Engineer: Which surface does this minibinder cover on its target, the ribosomal-protein-alanine N-acetyltransferase from Actinoplanes?

Target sequence: MPDGFVIRDAVPGDRDAVLSFWPHPDRFDRRLASSVSGEESLLVAVHGDLTAGIVGIRWDGGCDDAARPLLYALEIRAEQRGRGGGTALIRHVAGLVADRGFAELTLEVEVANAGAIRLYHRLGFVTAGPHRHVWHSGKSCGIADVLIMHGGAGDLARR

Starting binder: MSFADFSEEEKEAIYQEYIAKLDKAKTDIEFEEVLVEFQERYGNDGLAEFLQKYPEVTRRLDYRL

Predicted complex (target, then binder):
């Protein structure tokens, strides 16, 4: 049932490939270190020899909800979108979450990201509520409106 | 009228008020609500200046998007 994607833990050797489509070197380095310590998990989707996507798990929930691990930092290389890589990453994450005994997982998505919201609804996530997220980039910052969404780990993993 | 019009002493007092509020936040949502309050009171320029002076605040934001 993988669509030609292999999902695995990120390793240091993945850095250059990931940064080519997710240009956040400080975030990659910190999150990889946190994955080694076991506080987080950081995963890549590989299609052939191409690193096509990335996703993270915060096992402490991140969002006020220790009962629901946080799926975050989901990104698919632009030319690989629409080929099932995001679904493959989400399903793998859901499997890991269920394996650790959690019933559900959570994510946040910007309200403007209609495509991601449609995907998450299709996979079985439901909106839990609105939130305002503070973003920053260099010397700039702003407020984004987001939705918090929850999904059943076993149900998401089965698919 | 703008956050830049505050003296450095006034700015530092504002920063310390908000650092205390952030230290009391028990969750990431509470944490972000404090920063939203800052932005509503002092504008985007004020928030940007605060985050630049205290970049450790931004580390927690990296986990959400």
């Amino acid at each position: 049932m993988p669509d030609g994607f292999v999902i695995r833990d990120a390793v240091p050797g993945d850095r250059d490939a990931v940064l080519s489509f997710w240009p956040h070197p400080d975030r990659f380095d910190r999150r990889l270190a946190s994955s080694v310590s076991g506080e987080e998990s950081l995963l890549v989707a590989v299609h052939g020899d191409l690193t096509a996507g990335i996703v993270g798990i915060r096992w402490d929930g991140g969002c006020d909800d220790a009962a629901r691990p946080l799926l975050y930092a989901l990104e698919i290389r632009a030319e690989q979108r629409g080929r099932g890589g995001g679904t493959a990453l989400i399903r793998h994450v859901a499997g890991l979450v269920a394996d650790r005994g959690f019933a559900e997982l959570t994510l946040e998505v910007e309200v403007a990201n209609a495509g991601a919201i449609r995907l998450y609804h299709r996979l079985g996530f439901v909106t839990a509520g609105p939130h305002r997220h503070v973003w920053h980039s260099g010397k700039s910052c702003g407020i984004a409106d987001v939705l918090i969404m929850h999904g059943g780990a076993g149900d998401l993993a089965r698919r | 009228m703008s956050f830049a019009d505050f003296s450095e002493e006034e700015k530092e007092a504002i920063y310390q008020e908000y650092i205390a509020k952030l230290d009391k936040a028990k969750t990431d949502i509470e944490f972000e609500e404090v920063l939203v309050e800052f932005q509503e009171r002092y504008g985007n320029d004020g928030l940007a200046e605060f985050l630049q002076k205290y970049p450790e605040v931004t580390r927690r934001l990296d986990y959400r998007l």

Analyst: It covers the target's strands and loop from His131 to Ile143, the loop around Cys63, and a helix carrying Arg27, Arg30 and Arg31. All structures and binding effects here are model predictions, not experimental findings. Each variant is compared with the template, the best design so far.

Engineer: What does asparagine in place of the binder's Gln52 do?

Analyst: It is predicted to be advantageous, and becomes the template. The shorter amide keeps its hydrogen bond to the target's Lys139 backbone and adds one to target His136, probably securing that loop better.

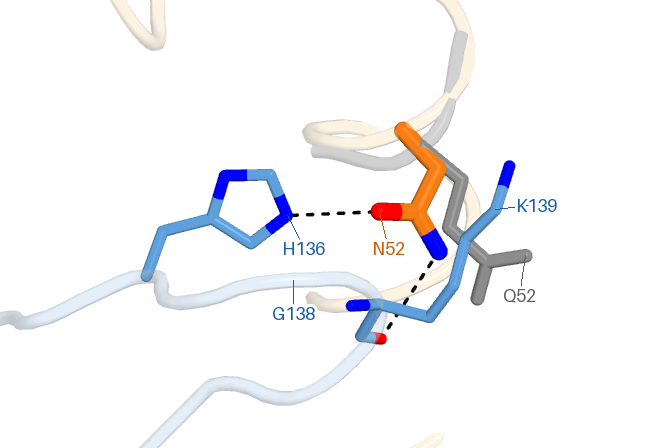
Asparagine in place of Gln52 near target His136 and Lys139, with the old side chain gray, the new orange and target residues blue. In every panel, a dashed line is a polar contact in that particular model; a bond that most other predictions lack is treated as absent in the text.

Engineer: And glutamate in place of Asp28, tyrosine in place of Asp62 and methionine in place of Tyr63?

Analyst: The set is predicted to be very damaging. Glu28 gains a salt bridge to target Arg58, but position 62 loses its own, and position 63 leaves target Arg27 and Trp135. The blame can't be divided.

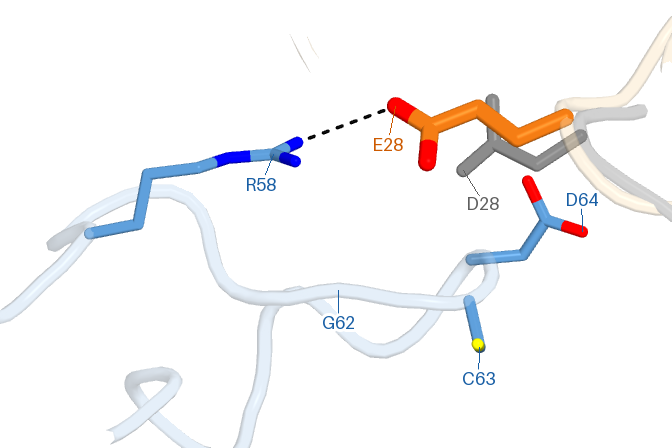
Glutamate in place of Asp28, by target Arg58 and Asp64.

Engineer: What about arginine in place of Leu65, the binder's final residue?

Analyst: That is predicted to be damaging. Leucine rests against the target's Glu108 to Glu110, His133 and Val146. Arginine abandons that site and lies beside target Arg27, where like charges may repel.

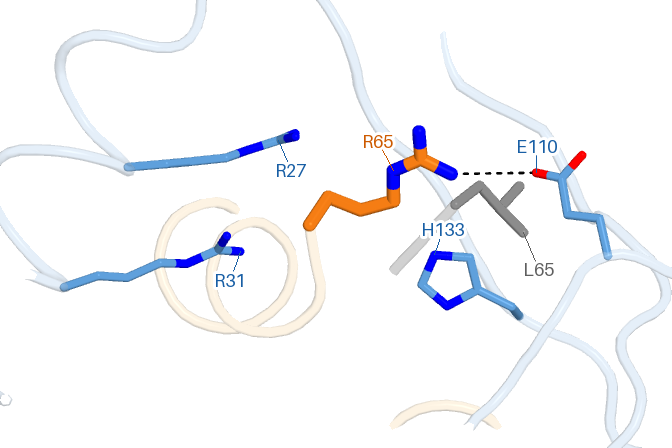
Arginine in place of Leu65, with the old binder overlaid on the new pose, near target Arg27 and Glu110.

Engineer: How does lysine in place of Glu32 fare?

Analyst: It is predicted to be severely damaging. Lysine pairs with target Glu108 but gives up hydrogen bonds to the target's His131, His133 and Val134 backbone. These seem to matter more than the new charge pair.

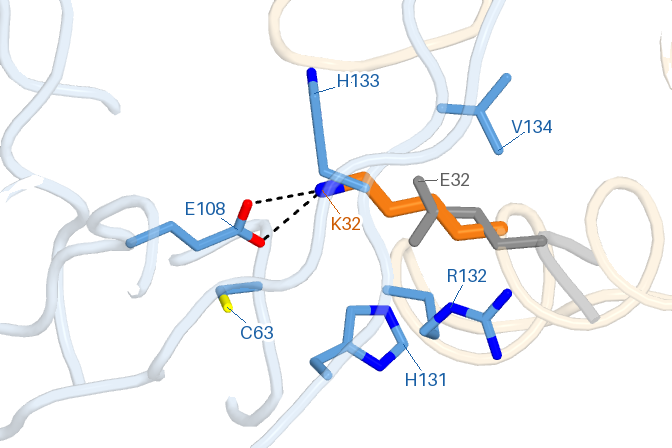
Lysine in place of Glu32, among target Glu108, His131 and His133.

Engineer: Suppose we put arginine in place of Leu47, tyrosine in place of Leu51 and threonine in place of Leu61?

Analyst: The variant is predicted to be very damaging, with no reliable bound arrangement. The leucines cover target Cys141, His136 and Val134, so more polar replacements may spoil that packing or the binder's fold.

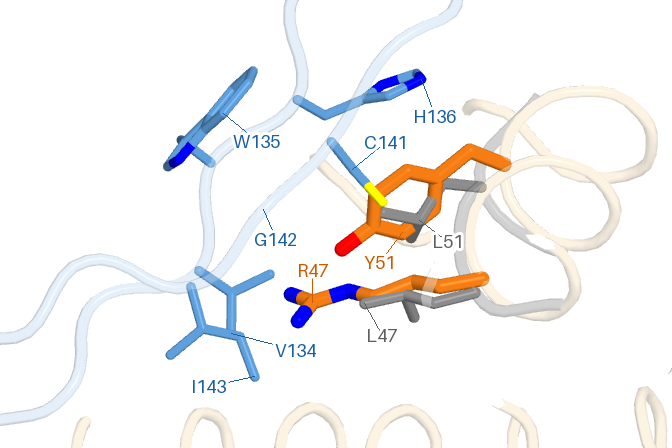
Arginine in place of Leu47 and tyrosine in place of Leu51, overlaid on the earlier pose near target His136 and Cys141.

Engineer: And tryptophan in place of Arg64?

Analyst: This swap is predicted to be highly damaging. Arginine forms a salt bridge with target Glu108 and hydrogen bonds with target His131 and His133. Tryptophan still touches Glu108 and His133, but without those polar links.

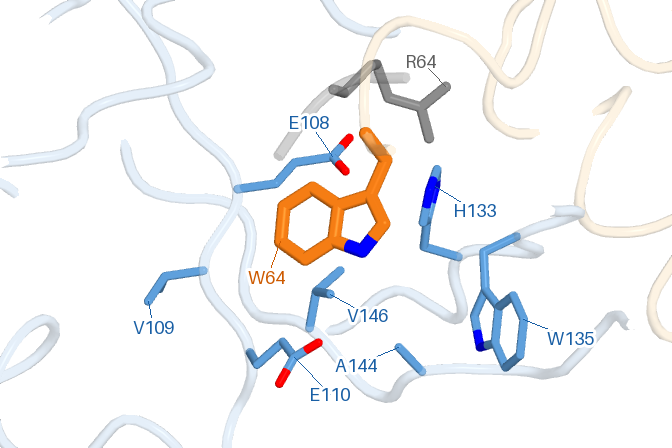
Tryptophan in place of Arg64, by target Glu108 and His133.

Engineer: What about phenylalanine in place of Leu35, glutamine in place of Arg64 and phenylalanine in place of Leu65?

Analyst: Together they are predicted to be damaging. Both rings keep roughly the leucines' neighbours, while Gln64 has only a backbone bond to target Ala73. The lost salt bridge is a plausible cause, though not isolated.

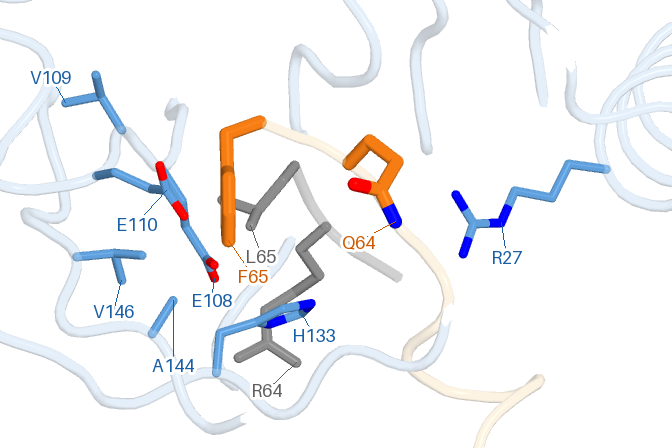
Phenylalanine in place of Leu65 and glutamine in place of Arg64, near target Glu108 and His133.

Engineer: What does serine in place of Leu35 do?

Analyst: It is predicted to be very damaging. Both residues touch target Val134, so the contacts explain little. A small polar side chain presumably covers valine less well, and may weaken the binder's helix.

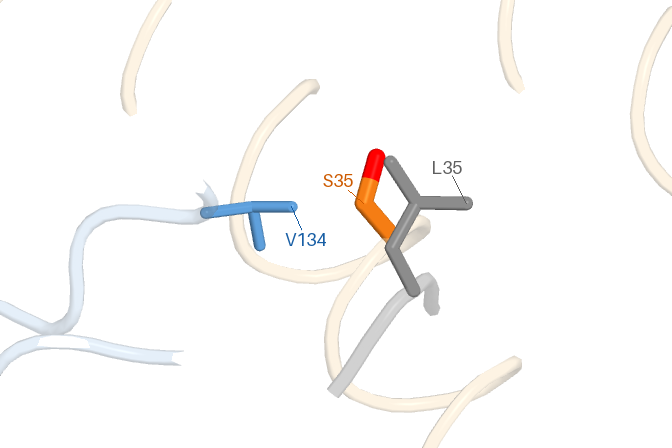
Serine in place of Leu35, beside target Val134.

Engineer: How about histidine in place of Glu32, asparagine in place of Asp62 and alanine in place of Leu65?

Analyst: The combination is predicted to be advantageous and becomes the template. His32, unlike lysine, keeps hydrogen bonds to the target's His133 and Val134 backbone. Asn62 trades a salt bridge with target Arg58 for a bond to the target's His136 backbone. Ala65 makes backbone bonds with target Leu74 and Glu108, perhaps because a small side chain lets the tail approach closely. The credit is shared.

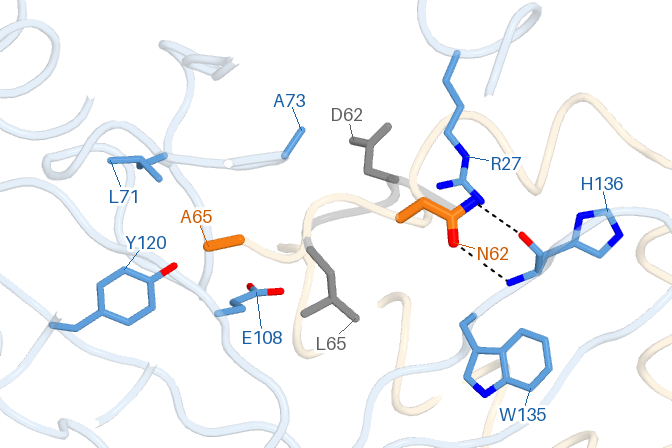
Alanine in place of Leu65 and asparagine in place of Asp62, near target Arg27, Glu108 and His136.

Engineer: And valine in place of Ile29, valine in place of Tyr63 and serine in place of Arg64?

Analyst: These are predicted to be severely damaging. In this template, Tyr63 hydrogen-bonds to target Arg31 and Glu40, and Arg64 pairs with target Glu110. Their short replacements only graze the surface, the likeliest problem. Val29 loses target Ile148 but gains a backbone bond to target Cys63.

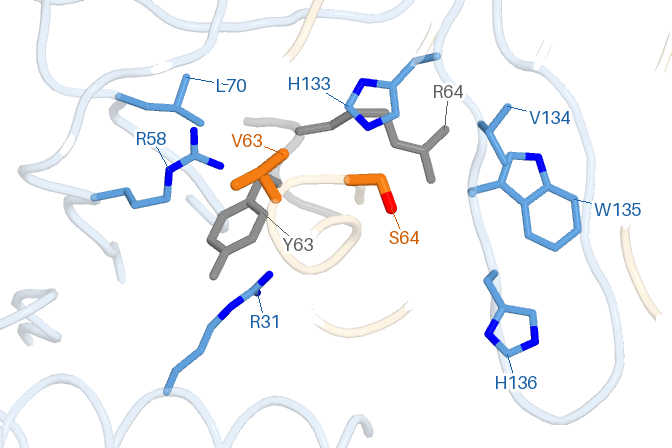
Valine in place of Tyr63 and serine in place of Arg64, near target Arg31 and His133.

Engineer: What about tyrosine in place of Arg64?

Analyst: It is predicted to be very damaging. The ring lies against target Arg58, losing the salt bridge to target Glu110 and the backbone bond to target Ala73. Neighbouring binder residues lose bonds too, suggesting arginine anchors the tail.

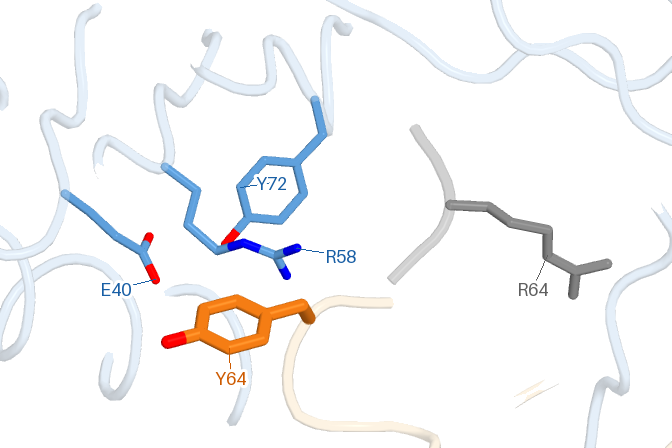
Tyrosine in place of Arg64, with the old binder overlaid on the new pose, near target Arg58.

Engineer: And glutamine in place of Glu33?

Analyst: That is predicted to be tolerated, with essentially no change, so the template stays. Neither side chain makes a lasting contact with the target.

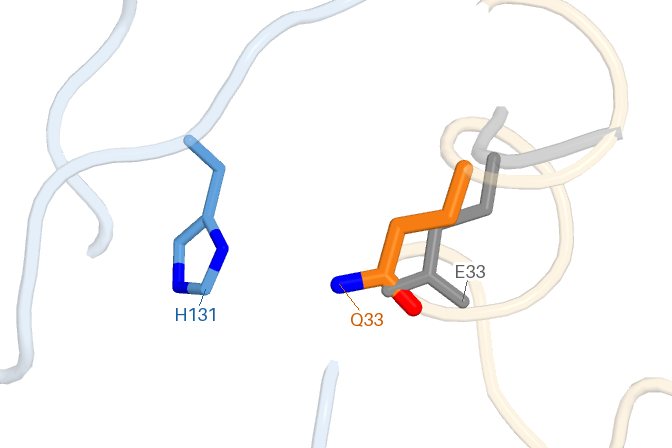
Glutamine in place of Glu33, with target His131.

Engineer: What happens with serine in place of Asn52, aspartate in place of Asn62 and leucine in place of Ala65?

Analyst: The trio is predicted to be damaging. Ser52 loses the bonds to target His136 and Lys139, and Leu65 lacks alanine's backbone bonds. Asp62 gains salt bridges to target Arg30 and Arg31, apparently without compensating.

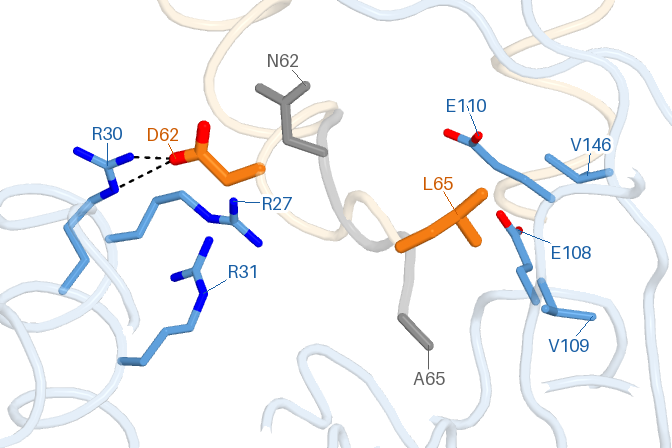
Leucine in place of Ala65 and aspartate in place of Asn62, with the old binder overlaid on the new pose, near target Arg30, Arg31 and Glu108.

Engineer: And histidine in place of Asp28, asparagine in place of Thr58 and aspartate in place of Arg59?

Analyst: This variant is predicted to be highly damaging. Asn58 bonds to target His136 and Asp59 pairs with target Arg30, but position 28 loses its salt bridge to target Arg58. The binder's Asn52 also leaves target Lys139, so the harm may be spread out.

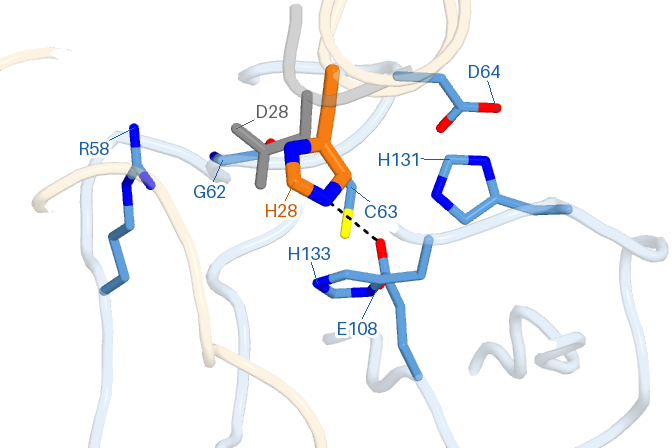
Histidine in place of Asp28, near target Arg58 and Glu108.

Engineer: How about isoleucine in place of Gln39, tryptophan in place of Tyr63 and serine in place of Ala65?

Analyst: They are predicted to be damaging overall. Ile39 extends its packing to target Val134, but Trp63 loses tyrosine's hydrogen bonds and Ser65 moves to target Arg31. The tail appears displaced.

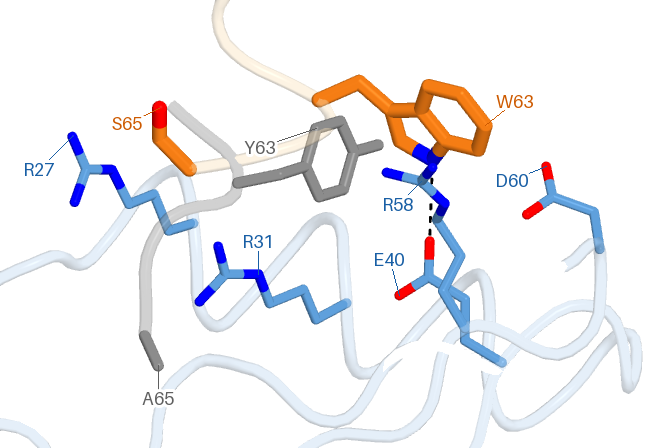
Tryptophan in place of Tyr63 and serine in place of Ala65, with the old binder overlaid on the new pose, near target Arg31 and Asp60.

Engineer: And asparagine in place of Leu47, lysine in place of Leu51 and phenylalanine in place of Tyr63?

Analyst: The set is predicted to be severely damaging, and no dependable complex emerges. It removes both the leucines covering target Cys141 and tyrosine's bonding hydroxyl; either could matter.

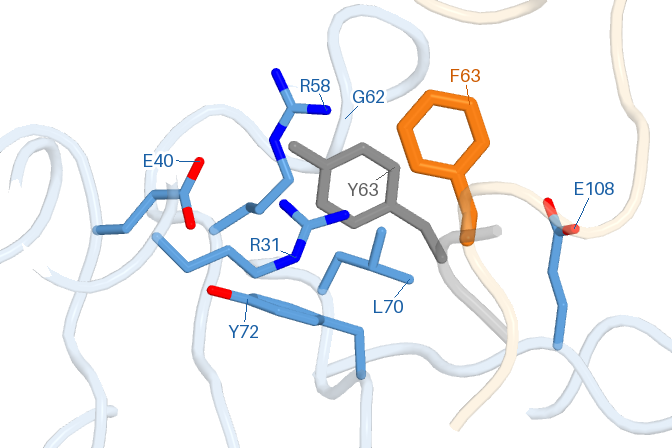
Phenylalanine in place of Tyr63, near target Arg31 and Glu40.

Engineer: What about asparagine in place of Asp28, isoleucine in place of Leu47 and phenylalanine in place of Leu61?

Analyst: These are predicted to be very damaging. Asn28 reduces the salt bridge with target Arg58 to a hydrogen bond, Ile47 keeps its partners, and Phe61 adds packing along target Val134 to His136. The binder's Leu51 and Asn52 lose contacts with the target's loop, which may outweigh the gains.

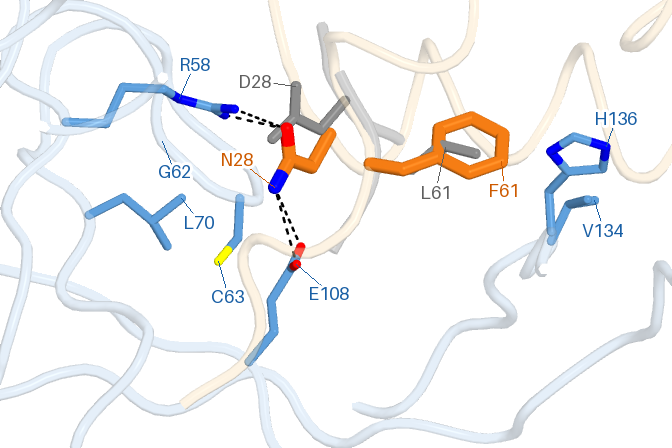
Asparagine in place of Asp28 and phenylalanine in place of Leu61, near target Arg58, Val134 and His136.

Engineer: And lysine in place of Ser2, valine in place of Ile29 and serine in place of Thr58?

Analyst: The combination is predicted to be advantageous and becomes the template. Ser58 adds a hydrogen bond to target His136, Val29 again trades target Ile148 for a backbone bond to target Cys63, and Lys2 has no lasting contact. No swap is isolated, but valine's presence suggests the tail swaps caused its earlier setback.

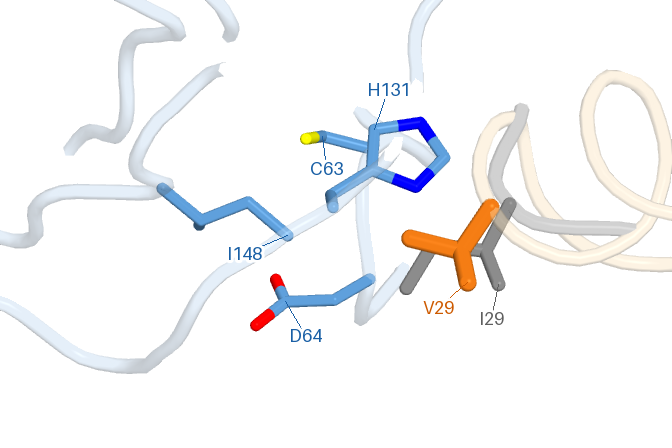
Valine in place of Ile29, near target Cys63, His131 and Ile148.

Engineer: Which design is best overall?

Analyst: That one, predicted to be far better than the start, with a confidently modelled interface. It carries Lys2, Val29, His32, Asn52, Ser58, Asn62 and Ala65.

Final binder: MKFADFSEEEKEAIYQEYIAKLDKAKTDVEFHEVLVEFQERYGNDGLAEFLNKYPEVSRRLNYRA

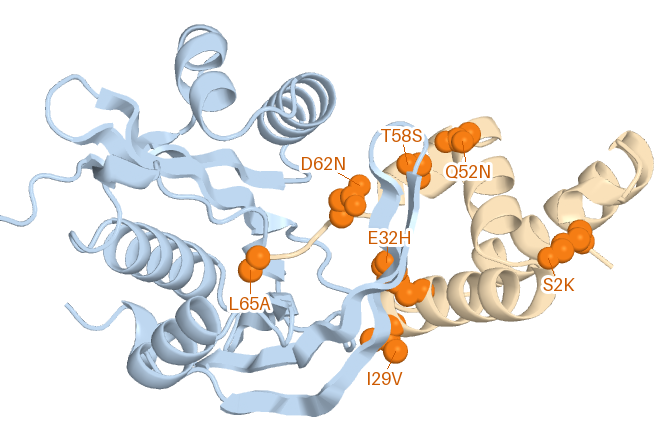
The final complex, with the target pale blue, the binder pale orange and changed side chains as orange spheres.

Engineer: So what does this target want from a binder?

Analyst: The predictions favor leucines at binder positions 35, 47 and 51, covering target Val134, Cys141 and His136. Around them they favor hydrogen-bonding side chains: His32 toward target His133 and Val134, and Asn52, Ser58 and Asn62 toward target His136. Asp28 supplies a negative charge for target Arg58. In the tail, they favor Tyr63 reaching target Arg31 and Glu40, Arg64 pairing with a target glutamate, and a small Ala65 whose backbone meets the target. Several of these preferences rest on combined swaps. The clearest things to avoid are lysine at 32, serine at 35, aromatic rings at 64 and arginine at 65, with polar replacements at 47 and 51 also suspect.